Scientist: The target is UPF0102 protein BVG79_00261 from Rhodobacterales, possibly one domain of it: MTNGLRNTLQGAAAEDAVLRHYQALGANLLHRRWRGAGAEIDLILQHADLTLFVEVKSAPTFDRAAFALSPAQAQRIIRAADSYMAGRLQPTRLDLALVDGQGHVRVIENAFFI
The starting design is a 93-residue minibinder: MSEFEEEIEDAKSMLRMIAYNFAYNLLKAVEEGEEAIEEALRQFKKALVKFVAKFKEVLMKSPELIKELAKELEKFIKELKELVEERLRRRRR

A model of the two together, with the target as the first chain:
């Protein structure tokens, strides 16, 4: 299996783990790998009146996963999320979901604005 | 699209997303009480200060952008006020 295909399969497994985490909290999946404004959002979910935009990062440790989100990528995700909202005033939150080498999930809520 | 135009669109998107996130924080805080409301307001102010610092150059070079953002923020405040009042009415019932 090539490194490119292996990375794709590992990324999909990480996204599945994160999706299950949010679903256990009562969120519903709206979109997976949604594209807008030239960027991609890993997960868009709905929890009550809240629209959740989630970027998934995986690495052997949570600390390494957290460093994988660059400022440039964060701005592109903000552009895509804004495109999704299309001017609707609706509660939103942008989260960074981290997956370690054992598949454990940790979420940093509101990770994109501070 | 030029780099300047890209920064204009980045600024617009970031301000809108800060506003939508503030709506979440404030509407949640209204259910929790006055201390949570003050925290939501502090976080919004902090986000706006960082926003201005991040986009300082494009804001200084584009009075039209400042005018557009002020108009969008004014519309947002009106709509959010209505949402807050509705949330408070529901709690009083």
């Amino acid at each position: 299996m090539t490194n490119g295909l292996r990375n794709t399969l590992q990324g999909a497994a990480a996204e599945d783990a994160v999706l299950r985490h949010y679903q256990a909290l009562g969120a519903n999946l709206l979109h997976r790998r949604w594209r807008g404004a030239g960027a991609e959002i890993d997960l868009i979910l709905q929890h009550a009146d809240l629209t959740l935009f989630v970027e998934v990062k995986s690495a052997p440790t949570f600390d390494r996963a957290a460093f994988a989100l660059s400022p440039a990528q964060a701005q592109r995700i903000i552009r895509a999320a804004d495109s999704y909202m299309a001017g609707r005033l609706q509660p939103t939150r942008l989260d960074l979901a981290l997956v370690d080498g054992q598949g454990h999930v940790r979420v940093i809520e509101n990770a994109f604005f501070i | 699209m030029s780099e300047f135009e890209e920064e204009i669109e980045d600024a617009k998107s970031m301000l809108r997303m800060i506003a939508y996130n503030f709506a979440y924080n404030l509407l949640k805080a209204v259910e929790e009480g006055e201390e949570a409301i003050e925290e939501a307001l502090r976080q919004f102010k902090k986000a706006l200060v960082k926003f201005v610092a991040k986009f300082k150059e494009v804001l200084m070079k584009s009075p039209e952008l400042i005018k557009e953002l002020a108009k969008e923020l004014e519309k947002f405040i009106k709509e959010l006020k209505e949402l807050v009042e509705e949330r408070l009415r529901r709690r009083r019932r």
Where does the binder sit?

Colleague: On a mostly greasy patch with charged edges. The target offers a helix (Q75, I78, R79, A81, D82, M85), neighbouring strands (L50, F53, T92, R93, L94) and loops that include D49, L89, P91, N110 and F113. Binder helix 1 does most of the work. Its M17 sits among F53, I78, A81, D82, T92 and F113, with E6, D10, S13 and R16 facing the charged residues and Y20, N21 and Y24 facing the strands. Helix 3 adds F76, E79 and L83 against L89, and R87 pairs with D49. All of this is modelled: the structures, and every verdict on binding, are computer predictions, not measurements.

Scientist: Trial 1 is M17->L/L27->F. M17 fills that greasy pocket, while L27 only grazes the target's P91. Is the pair neutral as far as binding goes?

Colleague: No, it's predicted to be detrimental, so the parent stays. L17 keeps A81, D82 and F113 and meets L94, but loses F53, I78 and T92. F27 does settle against P91. Perhaps leucine, with its different shape, fills the pocket less completely, though the pair doesn't separate the two effects.

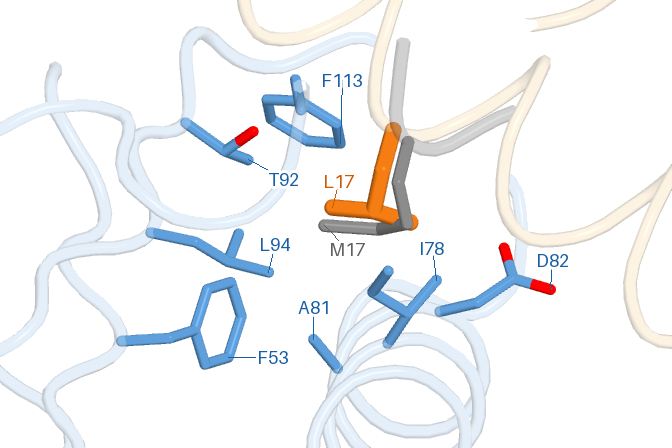
Close-up of M17->L near the target's F53, I78, A81, D82, T92, L94 and F113, with the old side chain gray, the new one orange and the target blue. Dashes in these pictures mark polar contacts in a single prediction; the text goes by what most predictions agree on, which may be fewer bonds.

Scientist: Trial 2 is E9->N/D10->N. E9 lies near the target's R79 without much contact. D10 forms a salt bridge with R79, rests on Q75 and hydrogen-bonds to Q75 through its own backbone. Is this a gain-of-affinity double substitution?

Colleague: No, predicted affinity is about unchanged, and the parent stays. N10 keeps both Q75 contacts and swaps the salt bridge for a hydrogen bond to R79. Asparagine is polar but uncharged, so that remaining hydrogen bond may be enough here.

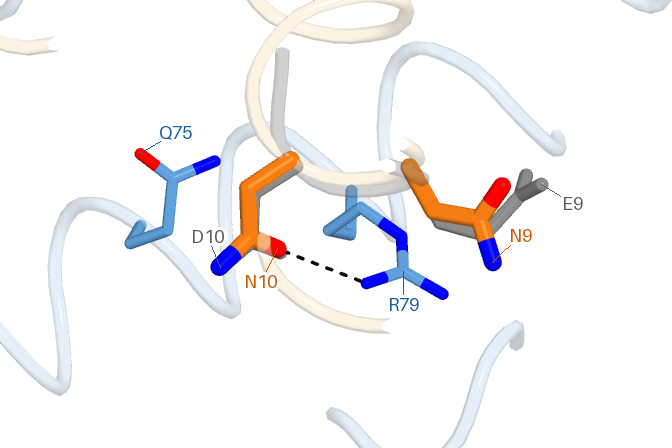
Close-up of D10->N and E9->N with the target's Q75 and R79.

Scientist: Trial 3 moves to helix 3 with E79->L/L83->F. Both old side chains lie against the target's L89. Does the binder then hold the target more or less avidly?

Colleague: Less avidly, by the prediction, so the parent is kept. L79 has only a faint touch on L89, and F83 has no steady contact. The larger ring at 83 may not fit as leucine did, but the pair can't say which change matters more.

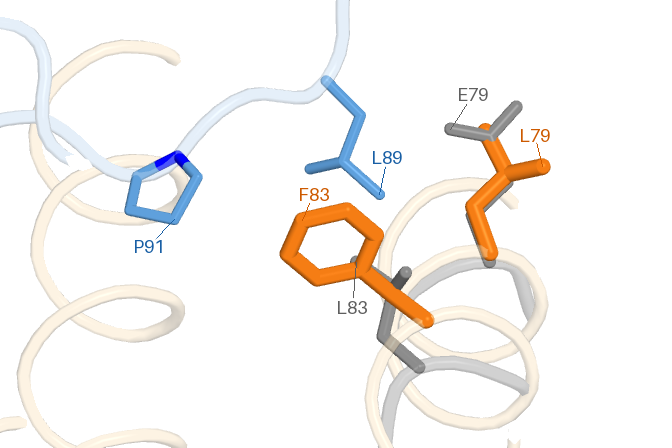
Close-up of E79->L and L83->F with the target's L89 and P91.

Scientist: Trial 4 is F76->I/R87->E. F76 lies on L89, and R87 has its salt bridge with the target's D49. Would the complex be more or less stable?

Colleague: Less stable, according to the model, and the parent stands. I76 only brushes L89, and E87 makes no steady contact. A glutamate can't form a salt bridge with an aspartate, since both are negative, which is a likely part of the loss.

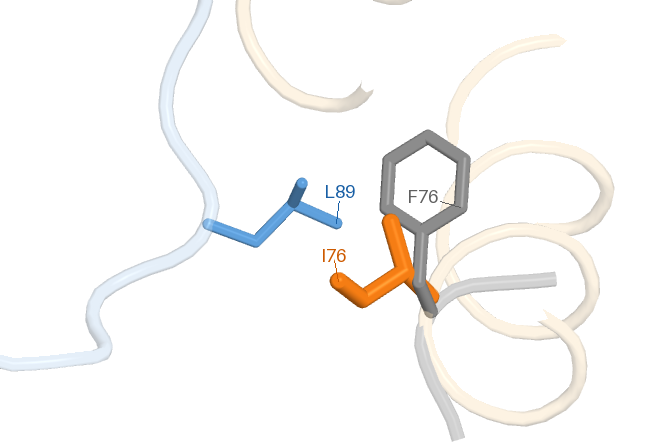
Close-up of F76->I with the target's L89.

Scientist: Trial 5 is S13->H/L83->F. S13 touches R79 and D82 and hydrogen-bonds to D82; L83 rests on L89. Does this variant gain or lose affinity compared with the parent?

Colleague: It is predicted to lose affinity, and the parent remains. Yet H13 keeps all of S13's contacts, and F83 reaches both L89 and P91. The one visible loss is E79's contact with L89, so the contacts explain little.

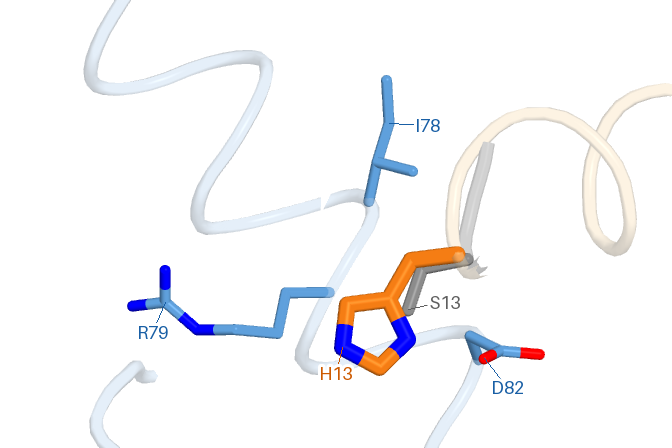
Close-up of S13->H with the target's I78, R79 and D82.

Scientist: Trial 6 is M17->Y/Y24->Q. M17 is the pocket residue again, and Y24 leans on the target's L50, P91 and R93 and hydrogen-bonds to R93. Does this variant retain less affinity than the parent?

Colleague: Yes, far less is predicted, so nothing is carried forward. Y17 leaves most of the pocket for T92 and L94, with a hydrogen bond to L94's backbone. Q24 keeps L50 and P91 but loses R93. Elsewhere, S13 drops its hydrogen bond to D82 and N21 its contact with F113. Glutamine lacks tyrosine's ring, which may hurt at 24, but the two changes arrive together.

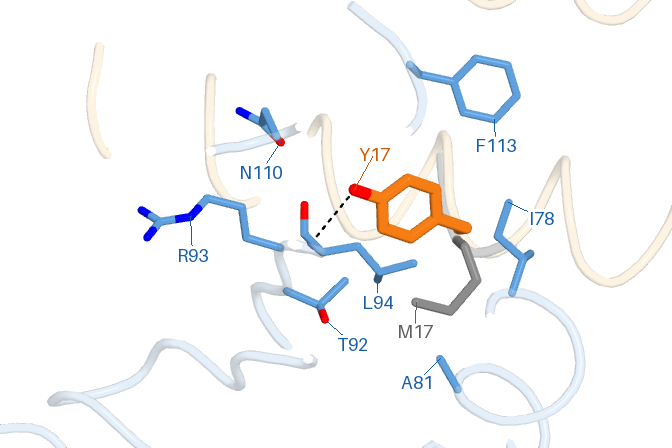
Close-up of M17->Y with the target's I78, A81, T92, R93, L94, N110 and F113.

Scientist: Trial 7 is M14->L/M17->Y. M14 lies against I78, and M17 is back in its pocket. Is this change neutral for binding?

Colleague: Yes, roughly neutral in the prediction; the parent stays. Y17 now holds I78 as well as T92 and L94, again with the hydrogen bond to L94's backbone. L14 moves to I114. S13 trades D82 for Q75 and I78, N25 gains a hydrogen bond to N110, and I18 loses F113. The new contacts may offset the lost ones. It also shows that tyrosine at 17 need not be ruinous, so it can't simply be blamed for trial 6.

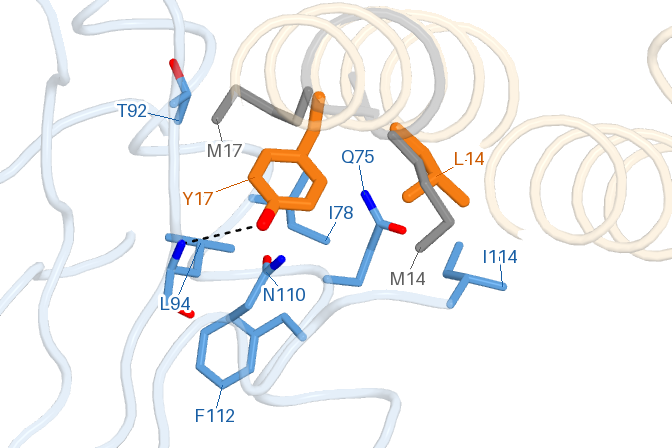
Close-up of M17->Y and M14->L with the target's Q75, I78, T92, L94, N110, F112 and I114.

Scientist: Trial 8 is D10->Y/F76->A. D10 has its Q75 contacts and R79 salt bridge; F76 has L89. Does affinity improve?

Colleague: No, it is expected to stay about the same, and the parent is kept. Y10 gives up the salt bridge and the backbone hydrogen bond but lies on Q75 and I78. A76 hardly reaches L89, and M17 loses I78 and T92. The tyrosine's greasy ring against I78 may compensate for some of this.

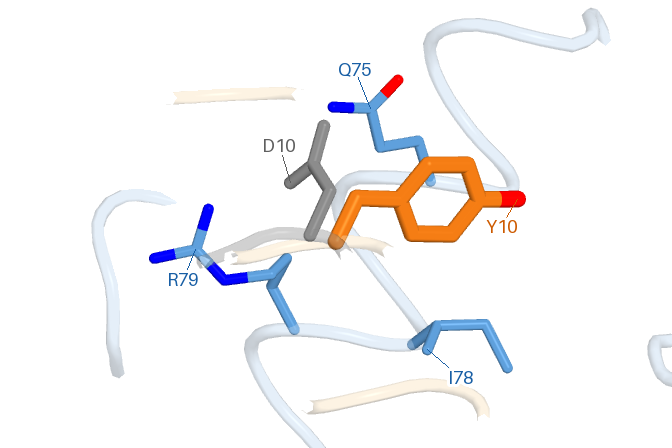
Close-up of D10->Y with the target's Q75, I78 and R79.

Scientist: Trial 9 is Y20->I/L80->A. Y20 covers M85, R88, L89 and T92, and its backbone hydrogen-bonds to T92's backbone. L80 has only a slight touch on L89. Is the binder more or less avid afterwards?

Colleague: Much less avid, it's predicted, so the parent stays. I20 keeps M85 and T92 but loses R88, L89 and the backbone hydrogen bond. A80 touches nothing steadily. M14 also loses I78, M17 loses F53 and L83 loses L89, while N25 gains a hydrogen bond to N110. Isoleucine is smaller than tyrosine and has no ring, so it probably covers less of this surface.

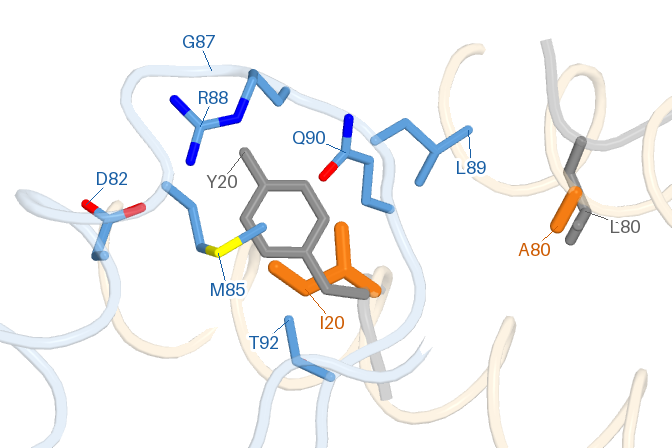
Close-up of Y20->I and L80->A with the target's D82, M85, G87, R88, L89, Q90 and T92.

Scientist: Trial 10 is L80->Q/R87->V. L80 grazes L89, and R87 pairs with D49. What happens to the stability of the complex?

Colleague: It's predicted to be far less stable, and the parent remains. Neither new residue keeps a steady contact, and F76 comes off L89 too. Valine has no charge to offer D49, a plausible contributor alongside a polar glutamine at 80.

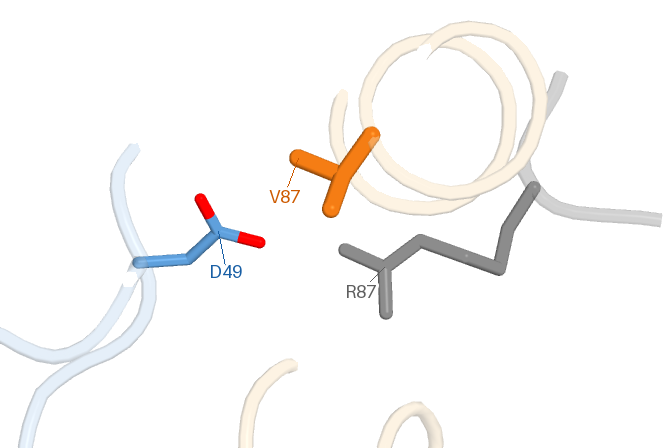
Close-up of R87->V near the target's D49, with the old binder laid onto the new pose.

Scientist: Trial 11 is N21->Y/K50->Q. N21's side chain hydrogen-bonds to T92's backbone and to N110, and it also touches F113. K50, on helix 2, skims F113 and I114. Does this variant gain or lose affinity?

Colleague: Neither, as far as the model can tell; the parent stays. Y21 gives up both hydrogen bonds and F113 but lies against R93 and N110. Q50 behaves much as K50 did. M17 loses T92 and Y24 loses its packing on R93. The bulkier tyrosine may make up in surface what it loses in hydrogen bonds.

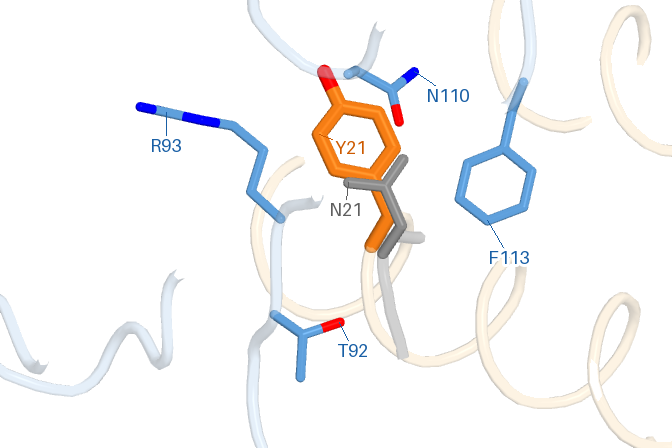
Close-up of N21->Y with the target's T92, R93, N110 and F113.

Scientist: Trial 12 is R16->K/N21->Q. R16 lies against D82 and forms a salt bridge with it; N21 has the contacts you just described. Does the variant hold less affinity than the parent?

Colleague: Yes, far less by prediction, so the parent is unchanged. The model can't place this complex confidently, so there are no new contacts to interpret. Both swaps keep the general chemistry, positive for positive and amide for amide, so charge or polarity alone doesn't account for the result.

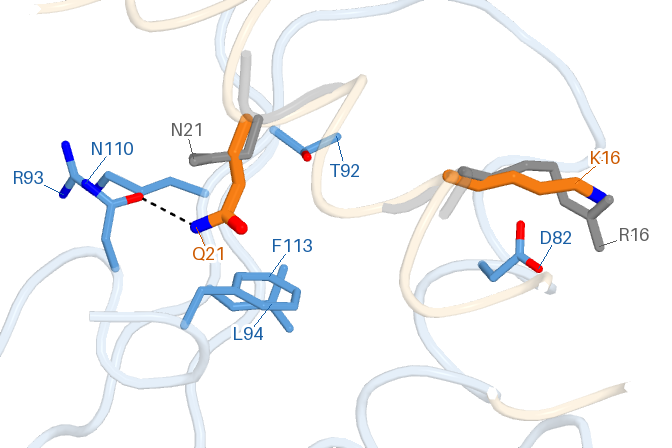
Close-up of N21->Q and R16->K with the target's D82, T92, R93, L94, N110 and F113.

Scientist: Trial 13 is M14->T/A47->I. M14 rests on I78, and A47, on helix 2, has no steady contact. Neutral?

Colleague: No, it's predicted to be beneficial. Both substitutions are carried forward, and this becomes the parent. T14 hydrogen-bonds to Q75, as K54 on helix 2 now does, while I47 just grazes F113. D10 loses its backbone hydrogen bond to Q75, and S13 loses R79. A polar threonine plausibly suits the polar Q75, but the share owed to each substitution is unknown.

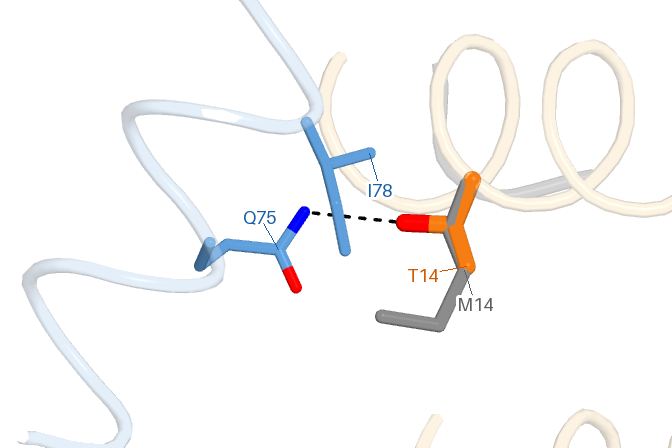
Close-up of M14->T with the target's Q75 and I78.

Scientist: Trial 14, on that new parent, is Y24->E/K50->Y. Y24 touches L50, P91 and R93, with a hydrogen bond to R93; K50 now lies on I114. Is there a gain of affinity?

Colleague: No, the prediction is about level, and the parent stays. E24 keeps L50 and P91 but loses R93 and sits near D49, a like charge. Y50 scarcely meets I114. E6 gains a salt bridge with R79 and M17 gains M85, which may offset the poorer charge match at 24.

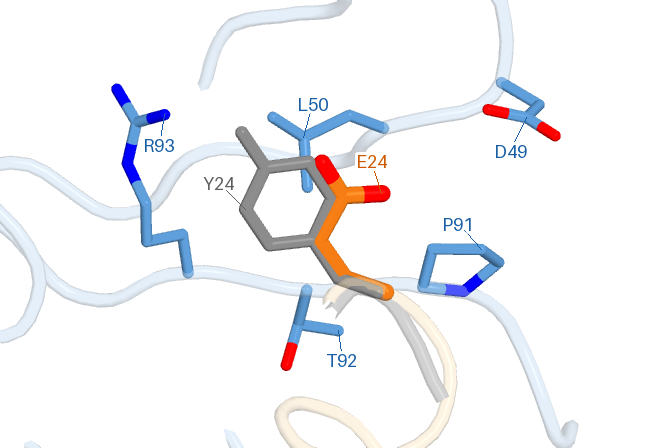
Close-up of Y24->E with the target's D49, L50, P91, T92 and R93.

Scientist: Trial 15 is Y24->R/K54->R. Y24 is as before, and K54 has its hydrogen bond to Q75. More avid or less?

Colleague: Less avid, it's predicted, so neither is kept. R24 still lies on L50 and P91 but puts its positive charge close to R93's. R54 loses the hydrogen bond and hardly touches Q75. Repulsion at 24 is a reasonable suspect, with the change at 54 a possible partner.

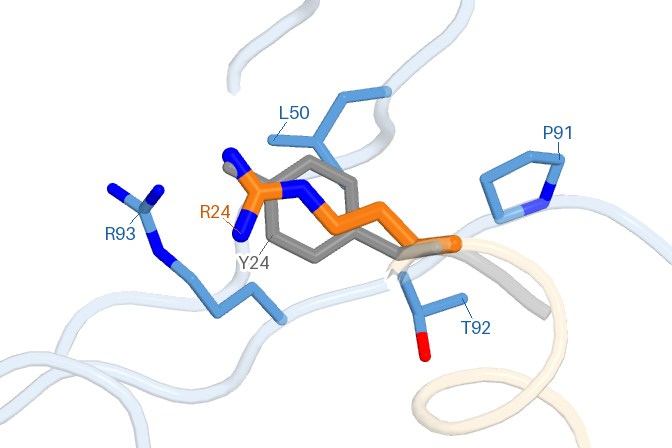
Close-up of Y24->R with the target's L50, P91, T92 and R93.

Scientist: Trial 16 is M17->L/F76->V. M17 is in its pocket, F76 on L89. Would the complex be more or less stable?

Colleague: Far less stable, in the prediction; the parent stays. L17 keeps I78, A81 and D82 and adds L94, but loses F53, T92 and F113. V76 still meets L89, and E6 gains its salt bridge with R79. As in trial 1, leucine leaves part of the pocket uncovered, which may matter, though valine is also smaller than phenylalanine.

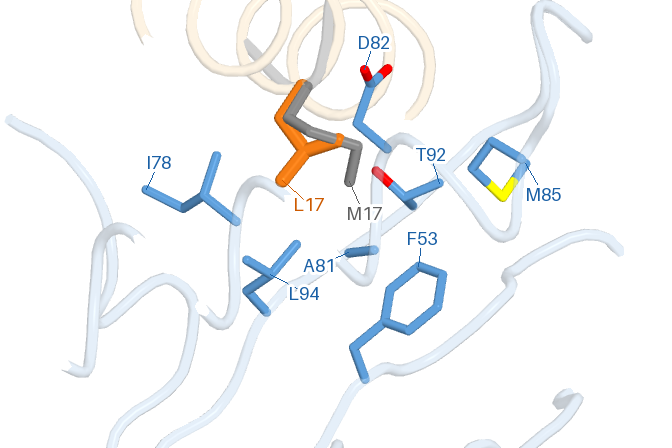
Close-up of M17->L with the target's F53, I78, A81, D82, M85, T92 and L94.

Scientist: Trial 17 is E7->A/N25->E. E7 has no steady contact, and N25 only skims N110. How does its affinity compare with the parent's?

Colleague: It's predicted to gain affinity. Both substitutions are carried forward into a new parent. Yet A7 still touches nothing steadily, and E25 only skims N110. The changes are elsewhere: E6 pairs with R79, S13 regains R79 and M17 reaches M85, while Y24 loses its packing on R93. Those may help, but the contacts don't show how the two substitutions bring them about.

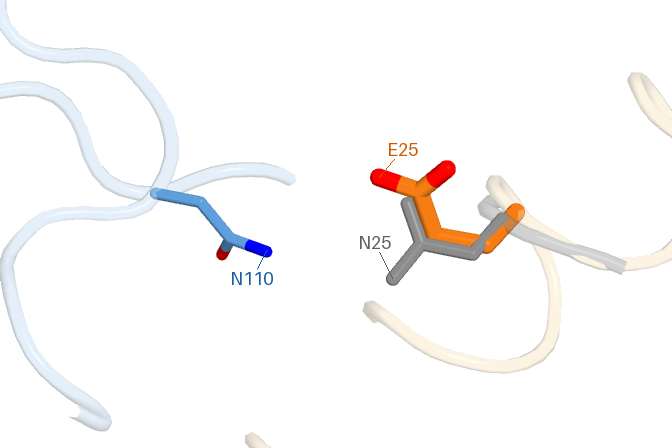
Close-up of N25->E with the target's N110.

Scientist: Trial 18 is R16->Q/L27->A. R16 has its packing and salt bridge with D82, and L27 grazes P91. Does this variant retain less affinity than the parent?

Colleague: Yes, far less is predicted, and the parent stays. Q16 still rests on D82 without the salt bridge, and A27 has no steady contact. Y20 gains a hydrogen bond to R88's backbone, but L83 loses L89. Losing the positive charge opposite D82 probably hurts, though L27->A may contribute.

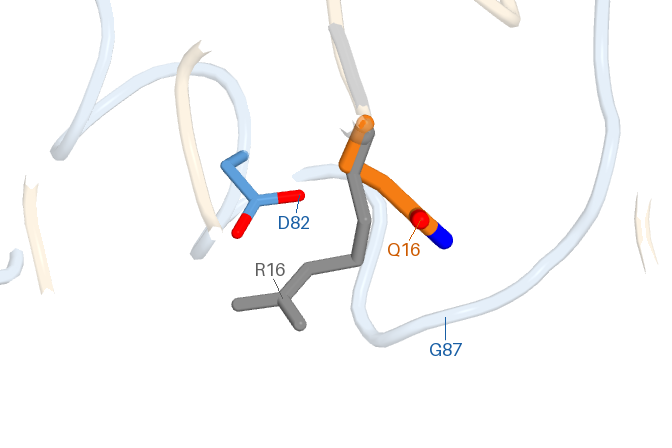
Close-up of R16->Q with the target's D82 and G87.

Scientist: Which design is best overall, then?

Colleague: The parent from trial 17, predicted to bind better than the start. It carries E7->A, M14->T, N25->E and A47->I: MSEFEEAIEDAKSTLRMIAYNFAYELLKAVEEGEEAIEEALRQFKKILVKFVAKFKEVLMKSPELIKELAKELEKFIKELKELVEERLRRRRR

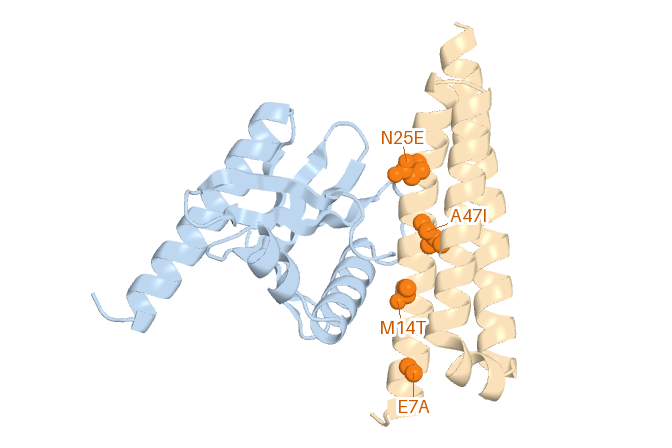
The whole final complex, target pale blue and binder pale orange, with the side chains that differ from the start as orange spheres.

Scientist: So what does this target want from a binder?

Colleague: The predictions favor a helix 1 that fills the greasy pocket and matches charges at its rim. At 17, keep methionine: leucine sits in two losing pairs, while tyrosine is level in one pair and far worse in another. At 20, a large aromatic looks valuable, since the one pair that removes it falls badly. At 16, arginine opposite D82 is the safest choice; lysine and glutamine both appear in heavy losses, each with a partner change.

Some positions are more forgiving. At 10, asparagine and tyrosine both come out level, so the salt bridge with R79 seems dispensable. At 21, tyrosine is tolerated, but glutamine appears in a pair that collapses. At 14, a small polar residue facing Q75 belongs to a winning pair. At 24, tyrosine is the safe choice: glutamate is level, while arginine, near R93, and glutamine sit in losing pairs.

On helix 3, keep leucine at 83, as phenylalanine is in two losing pairs, and a positive residue at 87 facing D49. At 76, a greasy side chain suits L89, though alanine is tolerated in one pair, so that preference is weak. Avoid placing like charges together or trimming the greasy core. And since nearly every result comes from a pair, test these substitutions singly before trusting any one of them.